User: The target is a PTS EIIA type-4 domain-containing protein from Lachnospiraceae.

Target sequence: MTGIIVTGHGTFPEGILSAVSLVAGKPDNTEAVNFEMGQSSEDLKDSMAKAMESLEGDEILILADLVGGTPFNTAAALRKARTDKRIKVIAGVNMAAMVEAVFSRPMYGLDELAVALLAAGREGLRDLDALDSEEEAPEFEDGL

Starting binder: SNREVAKAFKEILKKISPKASEDQAYAILLVLNRHARTKEEFKKIAKTLVKQFAKQNGVPLSDEEIDEFAEEMWEEYKEIRRREKQ

Advisor: All structures and changes in binding discussed here come from computation, not measurement.

User: What does R82Q do in the binder's helix 4?

Advisor: R82 only grazes target L144. The design comes out level in the prediction, so the starting binder remains the baseline. Q82 rests against that leucine, apparently adding little.

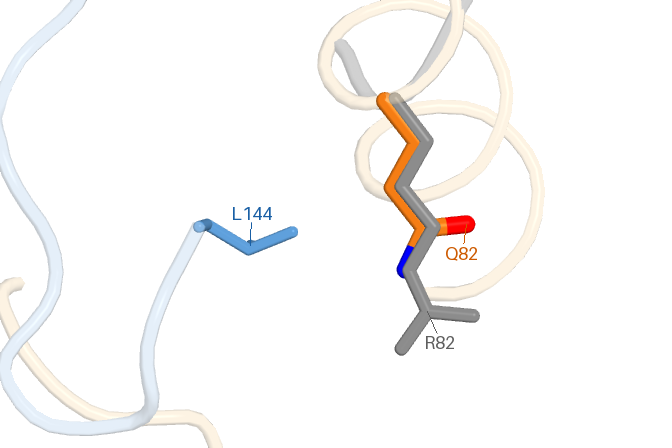
R82Q beside target L144, with the old side chain gray, the new one orange and target residues blue. Here and below, any dashes link polar atoms that lie close in one sampled model; the description keeps to bonds found in a majority of the models.

User: What about V31Y in helix 2?

Advisor: V31 touches target F103. The substitution brings a large predicted gain and becomes the baseline. Y31 lies against target E100, F103, S104 and M107 and hydrogen-bonds to S104. Its ring probably fills space valine cannot reach while placing a hydroxyl by a polar partner.

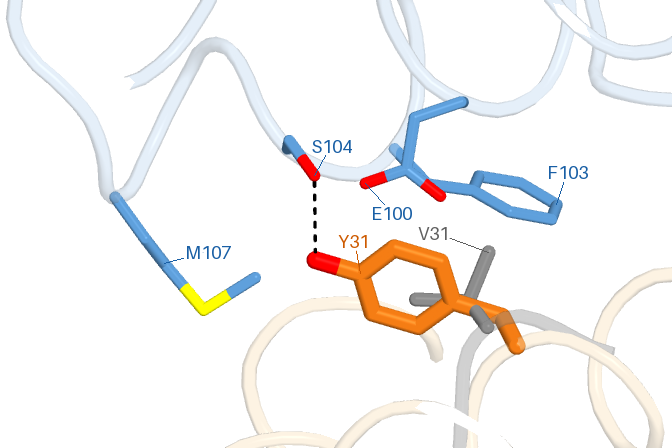
V31Y with target E100, F103, S104 and M107.

User: And Y31V together with I45T in helix 3?

Advisor: Y31 holds that patch, while I45 skims target M107. The pair comes out far behind in the prediction. T45 contacts the methionine, but V31 retains only target F103. Undoing the tyrosine could account for the loss by itself.

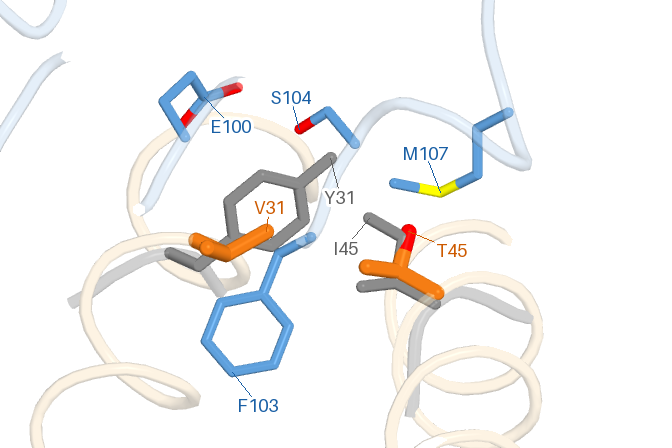
Y31V and I45T with target E100, F103, S104 and M107.

User: How does Y31T compare?

Advisor: Y31 offers the target a ring and a hydroxyl. Threonine is computed to be strongly unfavorable. It touches only target F103, and its own hydroxyl probably sits too near the backbone to reach target S104.

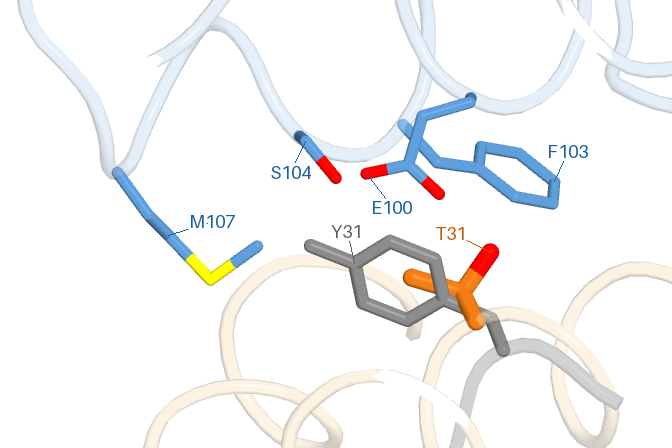
Y31T with target E100, F103, S104 and M107.

User: What happens with A36I, in the loop after helix 2?

Advisor: A36 brushes target F140. The result is a predicted loss. I36 presses on that ring, but binder R37, R82 and K85 lose contacts with the target's C-terminal tail, suggesting that the added bulk shifts it.

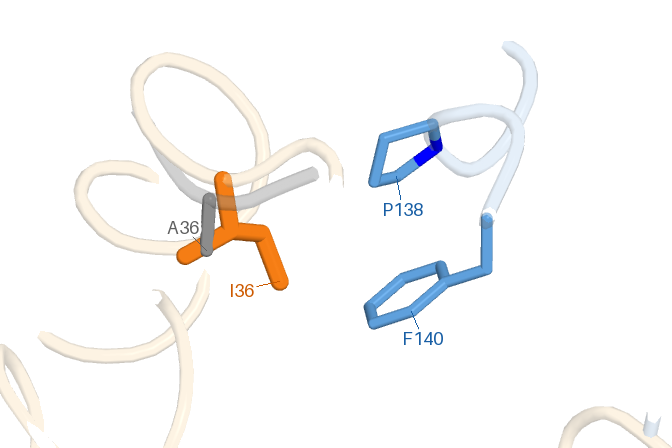
A36I near target P138 and F140.

User: What does Y31W give?

Advisor: Y31 spans the patch around target F103 and S104. Tryptophan gives a large predicted loss. The complex cannot be modelled reliably, so there are no contacts to interpret, though the bigger ring may not fit.

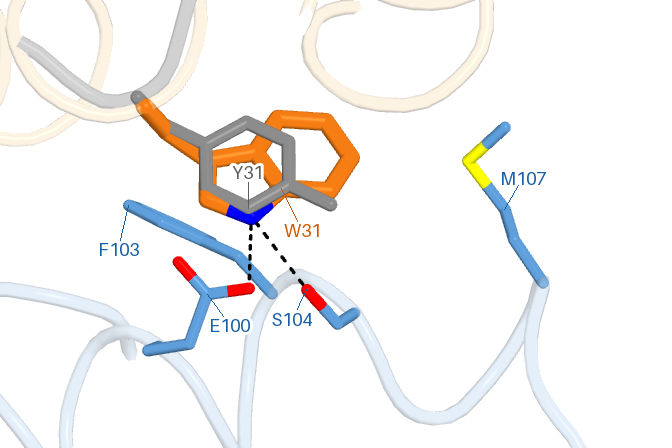
Y31W with target E100, F103, S104 and M107.

User: And Y31N?

Advisor: Y31 combines broad packing with its bond to target S104. Asparagine comes out behind in the prediction, though less so than threonine. N31 hydrogen-bonds to target E100 and S104 and touches F103, so polar bonds may partly compensate for the missing ring.

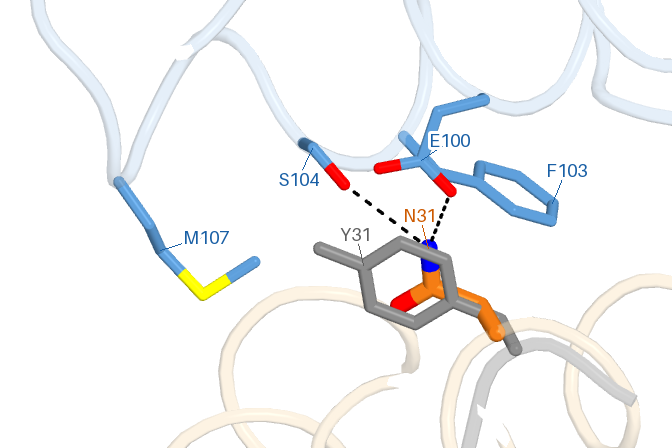
Y31N with target E100, F103, S104 and M107.

User: What if A27E accompanies Y31F in helix 2?

Advisor: A27 and Y31 both touch target F103. The combination is computed to be unfavorable. E27 keeps that contact, and F31 keeps tyrosine's packing without the bond to target S104. The missing hydroxyl or the charge beside a nonpolar ring could be responsible.

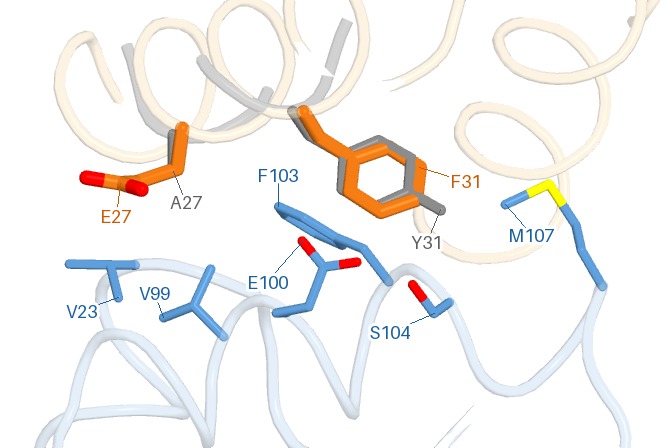
Y31F and A27E with target V23, E100, F103, S104 and M107.

User: How about A36R in the loop with Q56K in helix 3?

Advisor: A36 lightly meets target F140, while Q56 touches target G25 and bonds to the backbone of target A24. This is a predicted loss. R36 bonds to the backbone of target P138 and E139, and K56 to that of target K26, also forming a salt bridge with target D28. Neighboring tail contacts rearrange, which may offset these additions.

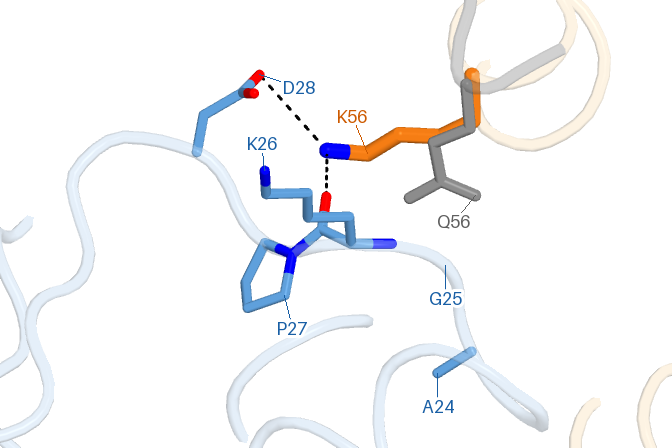
Q56K beside target A24 through D28.

User: What do Q24V and R34L do in helix 2?

Advisor: Q24 rests on target V23, and R34 forms a salt bridge with target E100. The design falls far behind in the prediction. V24 keeps its partner and L34 touches target A120, but the bridge disappears, as do contacts from binder T48, K55 and Q56. Losing the charge pair is a plausible cause, though neither substitution is tested alone.

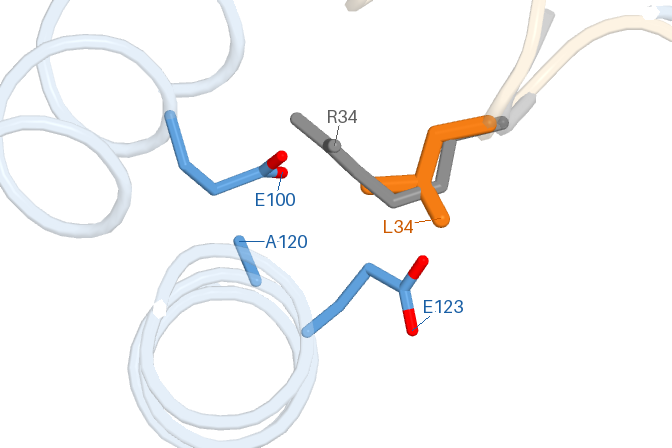
R34L with target E100, A120 and E123.

User: And R37E in the loop with Q56S?

Advisor: R37 touches target P138 and pairs backbone to backbone with target E141, while Q56 bonds to target A24. Predicted binding is essentially unchanged, and the baseline stays. E37 only skims the tail, S56 still touches target G25, and binder Q52 gains a bond to the backbone of target V102, perhaps compensating.

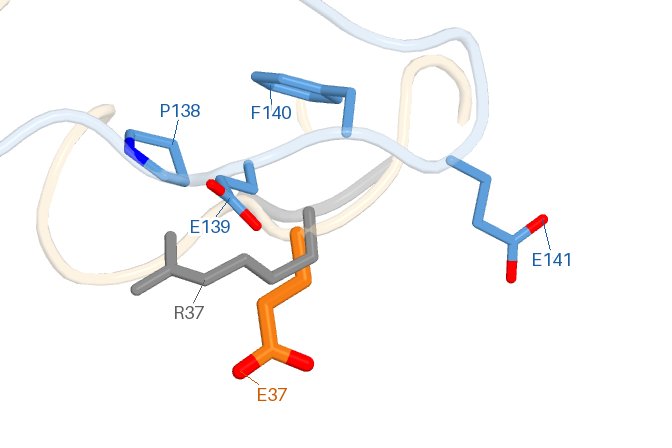
R37E beside target P138 through E141.

User: What about F42A in helix 3?

Advisor: F42 lies against target F140. Alanine is computed to be unfavorable. It still touches that ring but presumably covers much less of it, and binder R37 and T48 lose packing too.

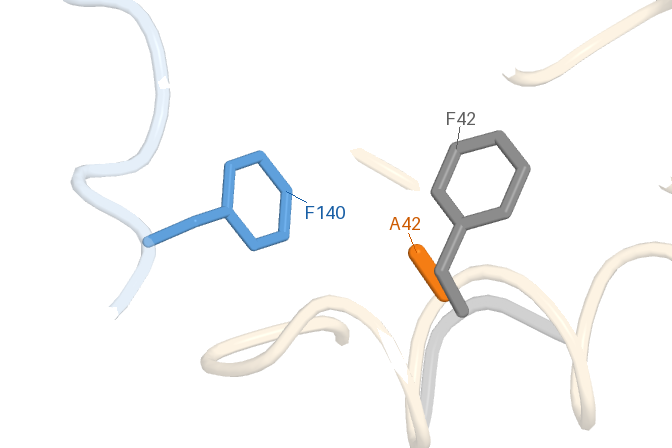
F42A beside target F140.

User: How does I28R fare in helix 2?

Advisor: I28 contacts target F103. Arginine comes out ahead in the prediction and joins Y31 in the baseline. R28 keeps the contact and hydrogen-bonds to the backbone of target V23 and A24, while binder Q52 bonds to target V102. The arginine's long stem likely preserves packing as its tip reaches carbonyls at a helix end.

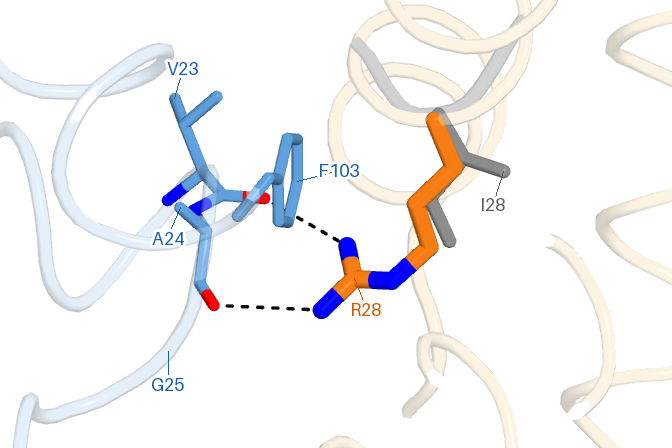
I28R with target V23, A24, G25 and F103.

User: And L49I in helix 3?

Advisor: L49 also sits against target F103. The substitution is a predicted loss. I49 scarcely reaches the ring, probably because branching nearer the backbone puts the same bulk in a different place.

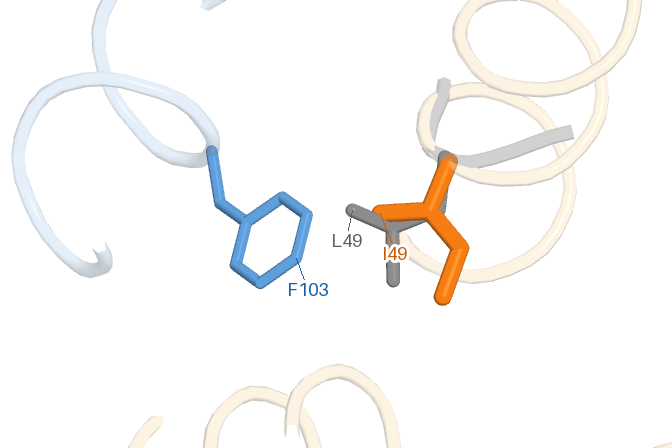
L49I beside target F103.

User: What about T48V with Q52M, in the same helix?

Advisor: T48 touches target P106 and M107, and Q52 bonds to the backbone of target V102. The pair is computed to be favorable, and both enter the baseline. V48 keeps the same partners, while M52 trades the bond for packing against target V102, F103 and P106. Nonpolar side chains seem to suit this hydrophobic surface, though their separate contributions are unknown.

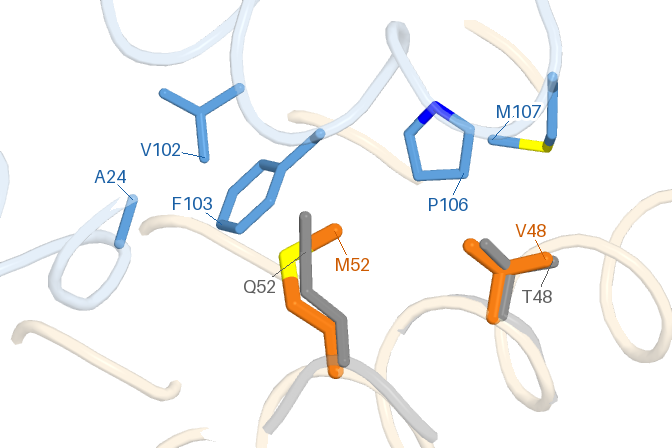
Q52M and T48V with target V102, F103, P106 and M107.

User: What do R37P in the loop and K85E in helix 4 do?

Advisor: R37 engages target P138 and E141, and K85 touches target L144. The design comes out behind in the prediction. Neither new residue holds a lasting contact, and binder F42, K78 and R82 lose tail packing. Proline lacks a backbone NH and glutamate may repel the acidic tail, so either could contribute.

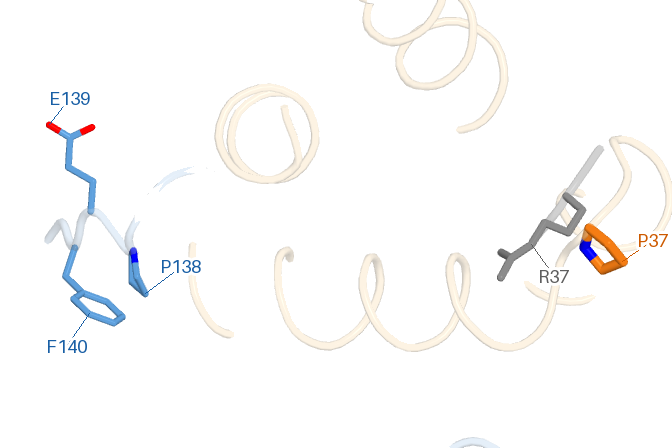
R37P near target P138, E139 and F140.

User: How about H35Q in helix 2?

Advisor: H35 hydrogen-bonds to target E100 and Y108 and also leans on that glutamate. Glutamine gives a predicted loss. It keeps both bonds without the packing, suggesting that the ring's shape matters.

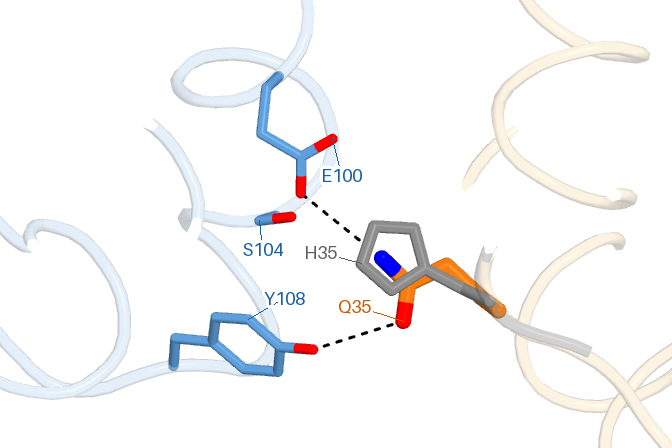
H35Q with target E100, S104 and Y108.

User: And Y26W in helix 2 with A36L?

Advisor: Y26 has no persistent partner on the target, and A36 grazes target P138 and F140. The pair is computed to be strongly unfavorable. Neither replacement settles against the target, and binder F42 and M52 lose contact with target F140 and P106, respectively. Crowding in the loop would fit the other designs altering position 36, but W26 may contribute.

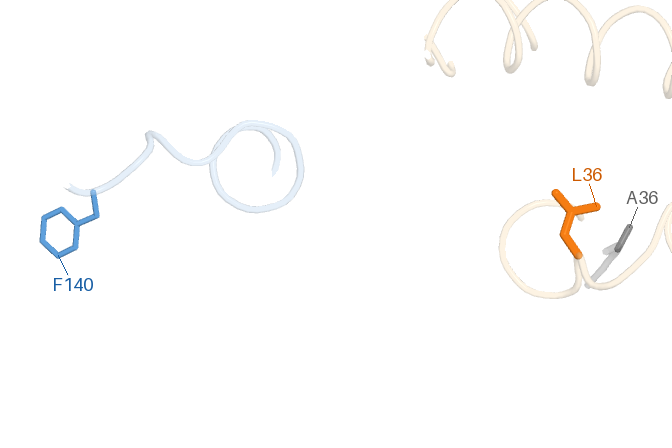
A36L near target F140.

User: Which design is best overall?

Advisor: The one carrying I28R, V31Y, T48V and Q52M. It comes out far ahead of the start in the prediction, with a confidently modelled interface.

Final binder: SNREVAKAFKEILKKISPKASEDQAYARLLYLNRHARTKEEFKKIAKVLVKMFAKQNGVPLSDEEIDEFAEEMWEEYKEIRRREKQ

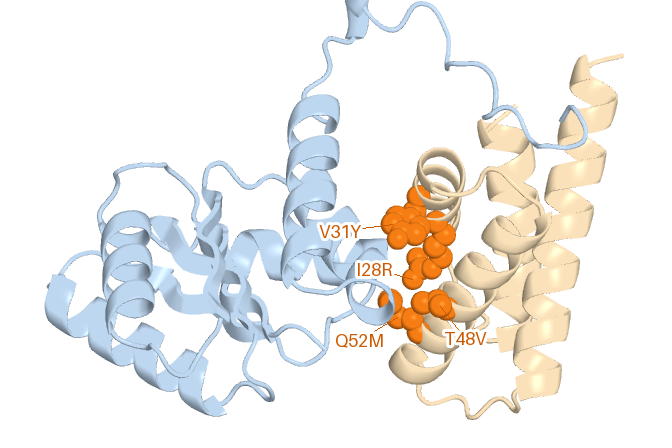
The final complex, with the target pale blue, the binder pale orange and side chains that differ from the start as orange spheres.

User: What does this target want from a binder?

Advisor: The predictions favor surrounding target F103 with well-fitted side chains from helices 2 and 3. On the binder, that means tyrosine at 31 for packing and a hydrogen bond, arginine at 28 to reach the target's backbone, leucine at 49, and the nonpolar pair V48 and M52. They also favor keeping H35 and probably R34 against target E100, and an aromatic ring at 42 against target F140.

They disfavor smaller or larger replacements for Y31, and even conservative swaps such as L49I and H35Q. Every design enlarging A36 is a predicted loss, as is R37P with K85E, so the safer choice is to keep position 36 small and preserve the packing along the target's tail.